A proline in a loop of the target stood out from the acidic residues around it, because both chains of the starting antibody packed against its ring. The target was a regulator of ribonuclease activity B domain-containing protein from Gammaproteobacteria, possibly a single domain of it, and the binder was an antibody Fv.

Target sequence: MTFPNDETGQILAEMQDAGIDLSIIHPVVFFQLFEKKEQAQAMADYLAEHAPEMELVIHPDETPNVWDLDCTVKMLPCYDAIVAQEAQLEQLAAKYNGYNDGWGMEA

Starting design: VH: EVQLVQSGAEVKKPGSSVKVSCKASGGSFRRSRLSWVRQAPGQGLEWMGAIIPIIGKTNYAQKFQGRVTITADESTSTAYMELSSLRSEDTAVYYCARRVVSRRSGYYWGQGTLVTVSS VL: NFMLTQPHSVSESPGKTVTISCTRSSGEIFLYYVQWYQQRPGSAPTTVIYEYDKRASGVPDRFSGSIDSSSNSASLTISGLKTEDEADYYCQSADNSEGEVIFGGGTKLTVL

Computed backbone of the complex, before any changes:
């Protein structure tokens, strides 16, 4: 399968080359960064109400004074679905002064 | 593949400054965590500070606050650490370390840069 | 600041299992991820374990990480010891005030 030559496409190509079956549902994790825990918590509270299917974890980043919100969605990891989900979460994170930190997949 | 290549060894006099570079390849530089860690001869690892380019946030260890400046240049995918007012006890190997979350790998480390401070 | 305390050295025979402890002096170990780094003499550190128990890319599955909330500690366990495992090992975690990153003092592993 040929992927676009951008960051998401490169990650998908690397996963396919590593033998990951992209044709089945995977827990896909979307990452957001915040400078304050209460900002991460506010986005998580919104998602818990409006997207209860997401599994949400807030934890300190390894960098001091930075907080991560990990949003896990069970989905088919196709390029268009990942880009759409990442864009929605990026837009929401911006409302809470957060940043899109990319996505990944649990093996 | 994620790789970090640091600038070469330096010999400096007390009171001067040093600027060590760390060129990153692979993965998103903007979404990296770039840390600087030093190791004095025969000693353990000591964290100096970090930068996350996408937010522009820097954090410095209290010990180095006021003497260290960490920057990143996205156009060259290069991080810099500048340490001023050098003393003999600043003689150490200086490492950059980089984490890219979407690669699920923990930190990748540069090869280290020896900075020797002597008169 | 908190401290991460490691034994200064451990030794064990090839083929056996060793566990290196990393005890956090204050704040809860469960709240702040622990990483483990391997450093061979004259070389840069390399990551073996990140986020408590996840192996870095290329690290054999005989390396494992764990935490124990009751002792407020993390552990690196190496089974099937090989002579190439002889190195210094460092644990690392964050300051509970969110201001510092702290390394343990390091453990020299000798494989006899």
């Amino acid at each position: 399968m040929t992927f676009p030559n951008d960051e998401t496409g490169q990650i998908l190509a690397e996963m396919q080359d590593a033998g990951i079956d992209l044709s089945i549902i995977h827990p896909v994790v979307f990452f957001q960064l915040f400078e304050k825990k209460e900002q991460a918590q506010a986005m998580a509270d919104y998602l818990a109400e409006h997207a209860p299917e997401m599994e949400l974890v807030i934890h300190p980043d390894e960098t001091p004074n930075v907080w991560d919100l990990d949003c896990t969605v069970k989905m088919l990891p196709c390029y268009d679905a990942i880009v759409a989900q990442e864009a929605q979460l990026e837009q929401l994170a911006a409302k809470y002064n957060g940043y899109n930190d990319g996505w990944g997949m649990e093996a | 593949e994620v790789q970090l290549v640091q600038s070469g060894a330096e010999v400096k006099k007390p009171g001067s400054s040093v600027k060590v570079s760390c060129k990153a390849s692979g993965g998103s530089f903007r979404r990296s965590r770039l840390s600087w860690v030093r190791q004095a001869p025969g000693q353990g690892l000591e964290w100096m500070g970090a930068i996350i380019p996408i937010i522009g946030k820097t954090n410095y260890a209290q010990k180095f606050q006021g003497r260290v400046t960490i920057t990143a240049d996205e156009s060259t995918s290069t991080a810099y650490m500048e340490l001023s007012s050098l003393r003999s006890e600043d003689t150490a190997v200086y490492y950059c370390a980089r984490r890219v979350v979407s690669r699920r790998s923990g930190y990748y480390w540069g090869q280290g840069t020896l900075v020797t401070v002597s008169s | 600041n908190f401290m991460l305390t490691q034994p200064h050295s451990v030794s064990e025979s090839p083929g056996k299992t060793v566990t290196i402890s990393c005890t956090r002096s204050s704040g809860e170990i469960f709240l702040y991820y622990v990483q483990w780094y391997q450093q061979r003499p004259g070389s840069a550190p390399t990551t073996v374990i990140y986020e408590y128990d996840k192996r870095a890319s290329g690290v054999p599955d005989r390396f494992s990480g764990s935490i124990d909330s009751s002792s407020n500690s993390a552990s690196l366990t190496i089974s099937g010891l090989k002579t190439e495992d002889e190195a210094d090992y460092y644990c690392q975690s964050a300051d509970n005030s969110e201001g510092e990153v702290i390394f343990g003092g390091g453990t020299k592993l000798t494989v006899l």

That proline, Pro64, lay against VH Trp47 and VL Val101. Residues are numbered sequentially along each chain, without an antibody numbering scheme. All structures and binding changes here were predicted by computation, and none was observed experimentally. Each candidate carried one substitution and was compared with the incumbent, the best design up to that point.

## Candidate 1: VL Gly99 to Ala

In CDR-L3, VL Gly99 only grazed the target's Pro64 and Asn65. Alanine left predicted binding about the same and was not kept. It made the same faint contacts, so a methyl group probably added too little surface to matter. Elsewhere, VH Arg31 came to rest against target Asn100.

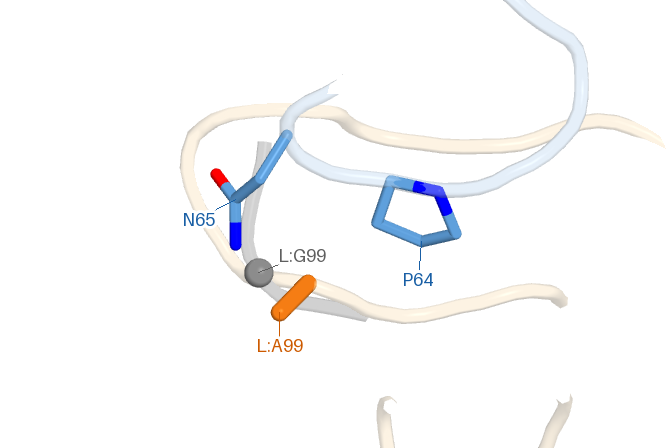
VL Gly99 to Ala is shown with the old residue in gray, the new one in orange, and target Pro64 and Asn65 in blue. The close-ups each come from a single predicted structure, whose polar contacts are dashed; the text follows the consensus of the predictions, so the two can differ.

## Candidate 2: VH Arg31 to Asn

VH Arg31, in CDR-H1, formed salt bridges with target Glu7 and Glu86 and leaned on Asp101. The candidate was a comparable predicted binder, so the incumbent stayed. Asparagine retained the Asp101 contact and hydrogen-bonded to the backbone of target Asn100, which may have offset the lost charge pairs.

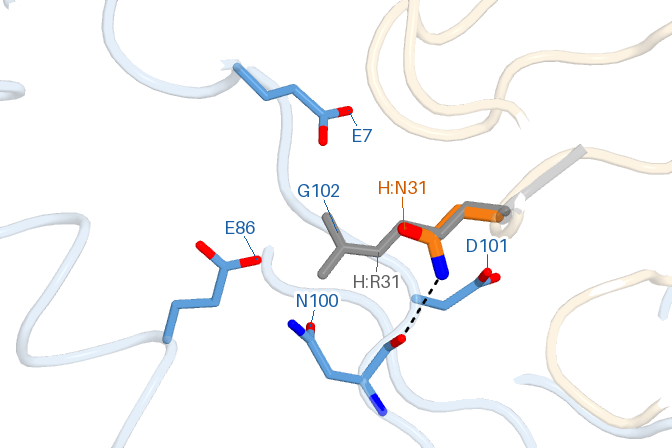
VH Arg31 to Asn is shown with target Glu7, Glu86, Asn100 and Asp101.

## Candidate 3: VH Ser28 to Ala

Also in CDR-H1, VH Ser28 lightly brushed target Glu7. With alanine, the antibody was neither a better nor a poorer predicted binder, and serine remained. The contact stayed marginal, suggesting that the hydroxyl had contributed little.

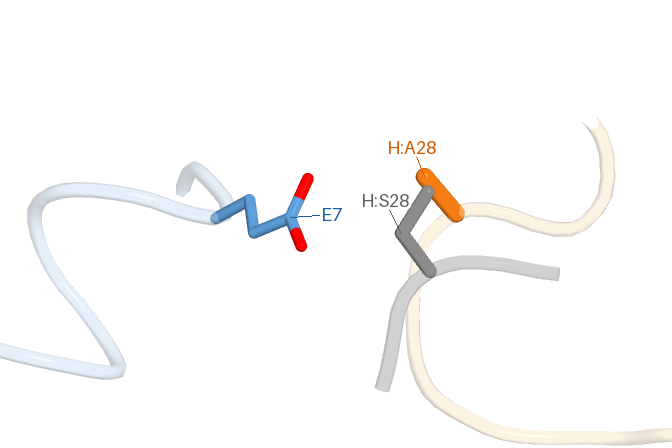
VH Ser28 to Ala appears beside target Glu7.

## Candidate 4: VH Ile54 to Leu

VH Ile54, in CDR-H2, packed against Tyr99 on a target strand. Leucine made a better predicted binder, which became the incumbent.

Leu54 still met Tyr99, but other contacts shifted. VH Ile55 gained packing against target Leu33 and VH Arg31 against target Asn100, while VH Asn59 lost its hydrogen bond to the backbone of target Pro64. Leucine has the same volume as isoleucine but branches farther from the backbone, so the gain plausibly came from a better fit to this hydrophobic patch.

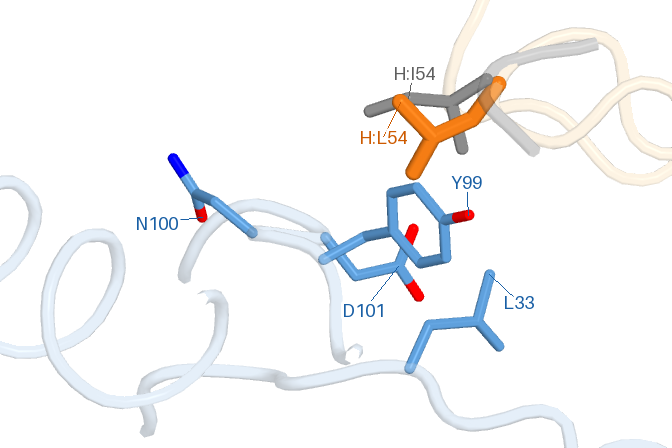
VH Ile54 to Leu is shown among target Leu33, Tyr99, Asn100 and Asp101.

## Candidate 5: VH Ser28 to His

In the new incumbent, VH Ser28 still scarcely reached target Glu7. Histidine yielded a similar predicted binder and was set aside. Its ring did pack against Glu7, but neither a smaller nor a larger residue had mattered here, which suggested a peripheral position.

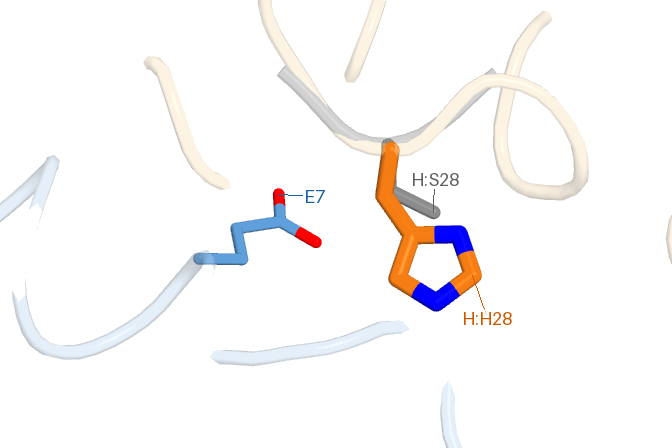
VH Ser28 to His is drawn next to target Glu7.

## Candidate 6: VL Val101 to Ile

VL Val101, in CDR-L3, rested on target Pro64. Predicted binding held steady with isoleucine, and valine stayed. The longer side chain met the same proline, perhaps because valine already covered the available surface.

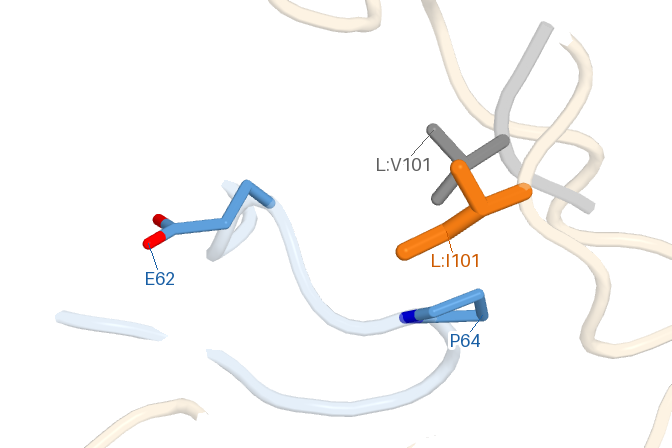
VL Val101 to Ile is shown with target Glu62 and Pro64.

## Candidate 7: VH Arg104 to Leu

The incumbent's VH Arg104, in CDR-H3, lay against target Phe31 and Gly104 and formed a salt bridge with Glu106. This candidate was an equivalent predicted binder and was not adopted. Leucine gave up those partners for target Met15, so new hydrophobic packing may have balanced the loss.

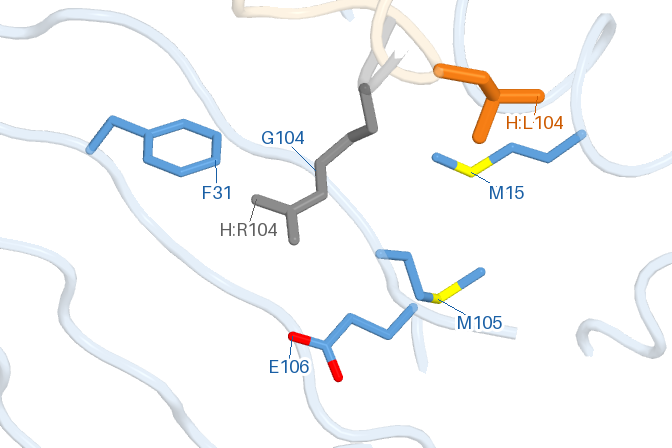
VH Arg104 to Leu appears with target Met15, Phe31, Gly104 and Glu106.

## Candidate 8: VL Tyr33 to Phe

VL Tyr33, in CDR-L1, packed against target His59. Removing its hydroxyl made no appreciable difference to predicted binding, and tyrosine was retained. Phenylalanine preserved the contact, implying that the ring was sufficient. Elsewhere, VH Asn59 recovered its bond to the backbone of target Pro64, and VL Asn96 packed against target Asn65.

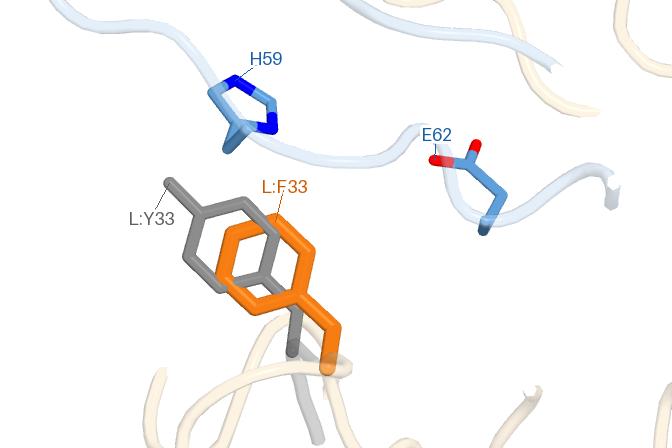
VL Tyr33 to Phe is shown near target His59 and Glu62.

## Candidate 9: VL Asn96 to Ser

From CDR-L3, VL Asn96 contacted target Pro60 and Pro64 and hydrogen-bonded to the backbone of Asn65. The serine candidate roughly matched the incumbent as a predicted binder and did not replace it. Serine only skimmed those residues, and the contacts did not explain why so little was lost.

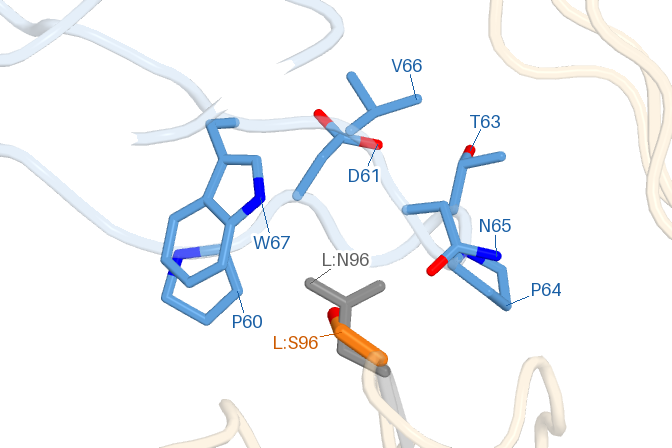
VL Asn96 to Ser is drawn with target residues including Pro60, Pro64 and Asn65.

## Candidate 10: VL Lys54 to Glu

VL Lys54, in CDR-L2, formed a salt bridge with target Glu106. Reversing the charge left predicted binding essentially unchanged, and lysine stayed. The new glutamate sat near Glu106, where repulsion might be expected. Since Glu106 lay almost at the chain's end, flexibility and water may have softened both attraction and repulsion.

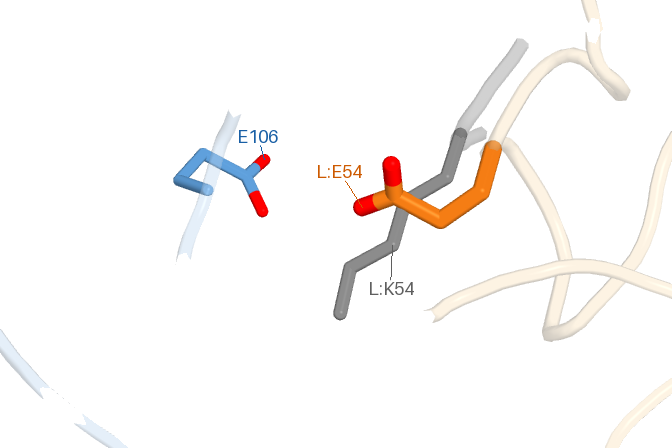
VL Lys54 to Glu appears beside target Glu106.

## Candidate 11: VL Gly99 to Ser

VL Gly99 still made only glancing contact with target Pro64 and Asn65. Serine gave a comparable predicted binder and was not carried forward. It formed a hydrogen bond with Asn65, but such a bond may merely replace one with water.

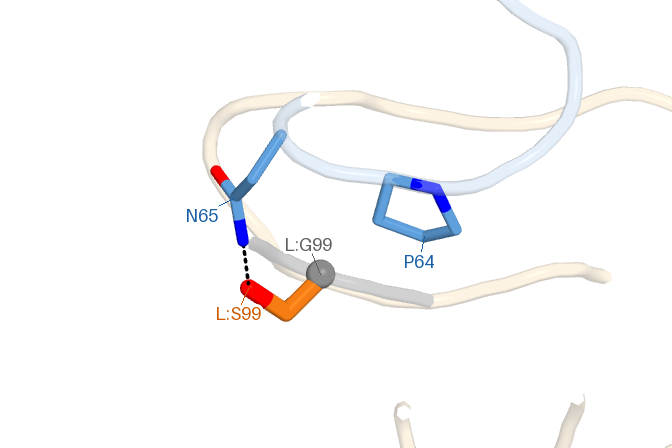
VL Gly99 to Ser is shown with target Pro64 and Asn65.

## Candidate 12: VH Arg33 to Thr

VH Arg33, in CDR-H1, formed salt bridges with target Asp61, Asp68 and Asp101. The threonine candidate was a poorer predicted binder, so arginine remained.

Threonine hardly reached target Asp61 and Thr63, and VH Ile55 lost its packing against target Leu33 and Glu35. VH Arg31 exchanged packing for a hydrogen bond at target Asn100, while VH Asn59 regained its bond to the backbone of target Pro64. The likeliest cause of the decline was that a short, neutral side chain left the clustered aspartates without a countercharge.

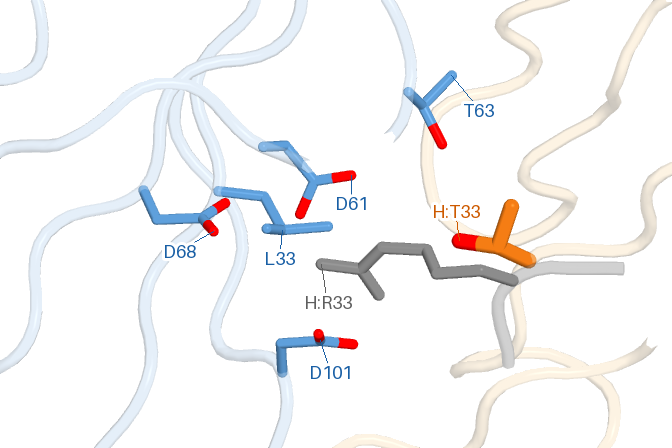
VH Arg33 to Thr is shown among target Leu33, Asp61, Thr63, Asp68 and Asp101.

## Candidate 13: VL Glu100 to Ala

VL Glu100, in CDR-L3, just brushed target Pro64. Predicted binding was much the same with alanine, and the incumbent stood. Alanine was similarly peripheral, suggesting that this charge mattered little. The VH Asn59 bond to target Pro64 returned, and VL Asn96 gained packing against target Asn65 and a hydrogen bond to the Val66 backbone, without evident benefit.

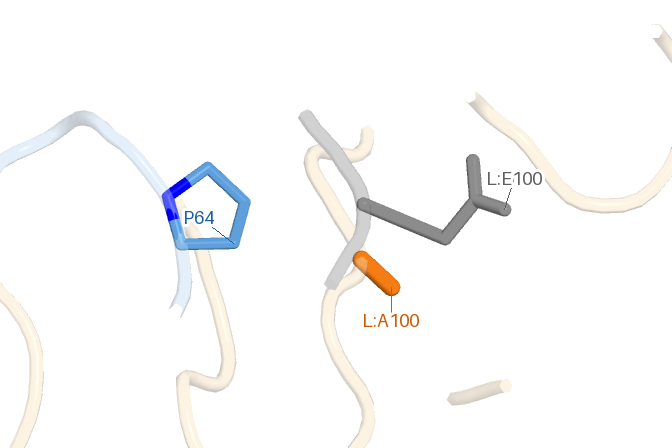
VL Glu100 to Ala is drawn beside target Pro64.

## Candidate 14: VL Gly99 to Val

This substitution placed a branched side chain where VL Gly99 had grazed target Pro64 and Asn65. The result was an equivalent predicted binder, and glycine stayed. Valine packed against Pro64, and VH Asn59 again bonded to that proline's backbone. With alanine, serine and valine all neutral, this position seemed tolerant but unrewarding.

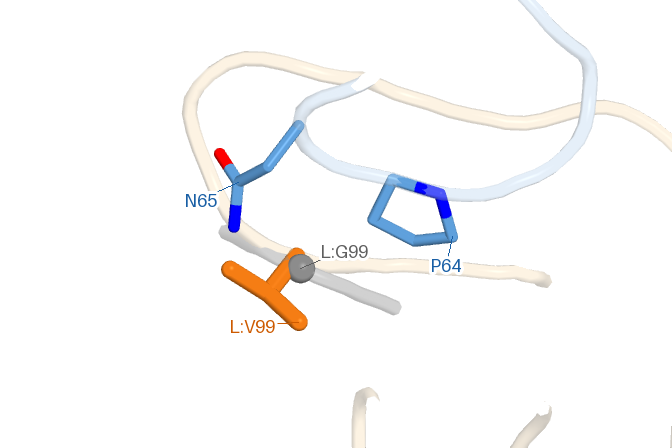
VL Gly99 to Val appears with target Pro64 and Asn65.

## Candidate 15: VH Arg103 to Phe

VH Arg103, in CDR-H3, formed a salt bridge with Glu14 on a target helix. Phenylalanine produced neither a better nor a poorer predicted binder and was not kept. Its ring lay against target Glu14, Met15, Ala18 and Met105, while VH Arg104 lost its salt bridge to target Glu106. The added packing may have roughly repaid the lost charge pairing.

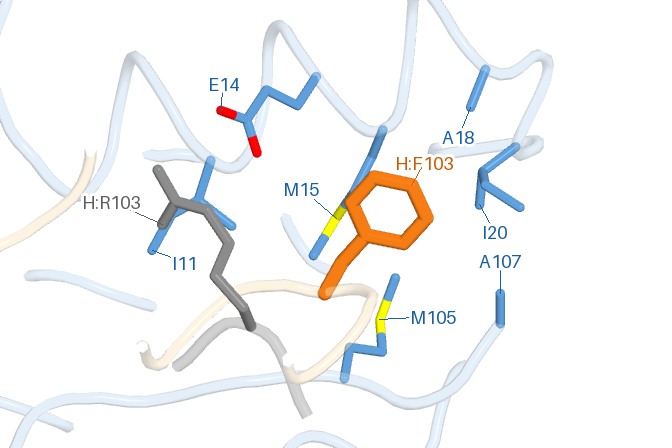
VH Arg103 to Phe is shown near target Glu14, Met15, Ala18 and Met105, with the old binder superimposed on the new pose.

## Candidate 16: VH Val101 to Lys

VH Val101, in CDR-H3, rested against Phe31 on a target strand. With lysine, the antibody was a better predicted binder and took over as incumbent.

Lysine kept the Phe31 contact and added salt bridges to target Asp68 and Asp70. Its hydrocarbon stem probably did the work of valine, while its charged tip reached acids that valine could not pair with.

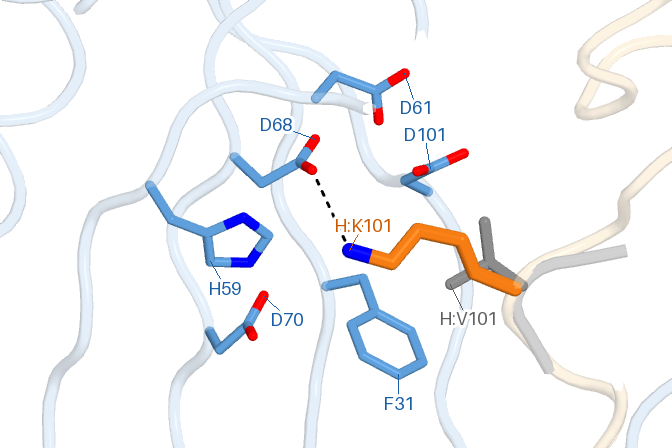
VH Val101 to Lys is shown with target residues including Phe31, Asp68 and Asp70.

## The resulting design

The best design carried VH Ile54 to Leu and VH Val101 to Lys. It was a far better predicted binder than the start, and its interface was modelled with confidence.

Final sequence: VH: EVQLVQSGAEVKKPGSSVKVSCKASGGSFRRSRLSWVRQAPGQGLEWMGAIIPLIGKTNYAQKFQGRVTITADESTSTAYMELSSLRSEDTAVYYCARRVKSRRSGYYWGQGTLVTVSS VL: NFMLTQPHSVSESPGKTVTISCTRSSGEIFLYYVQWYQQRPGSAPTTVIYEYDKRASGVPDRFSGSIDSSSNSASLTISGLKTEDEADYYCQSADNSEGEVIFGGGTKLTVL

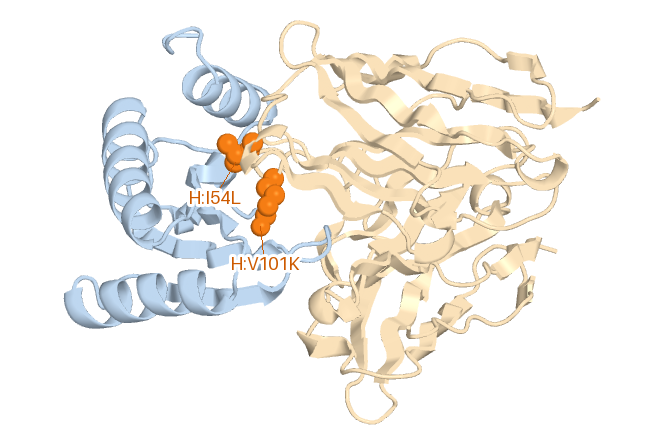
The whole final complex is shown with the target in pale blue, the binder in pale orange, and VH Leu54 and VH Lys101 as orange spheres.

## What the target favored

Above all, the predictions favored long, positive side chains facing the target's aspartate cluster: VH Arg33 for Asp61, Asp68 and Asp101, and VH Lys101 for Asp68 and Asp70, with packing against Phe31. They also favored well-fitted hydrophobic residues over target Tyr99 and Leu33, with leucine preferred to isoleucine at VH position 54, beside VH Ile55.

The target loop around Pro64 was held by VH Trp47, Ile52, Asn59, Arg99 and Tyr107 and by VL Tyr32 and Val101, although most of these were never varied. Extra contacts at VH position 28 or VL position 99 brought no predicted gain, and the salt bridges of VH Arg31, Arg103 and Arg104 and VL Lys54 were individually replaceable. The change to avoid, by these predictions, was a short, neutral residue at VH position 33, where the aspartates appeared to need both reach and positive charge.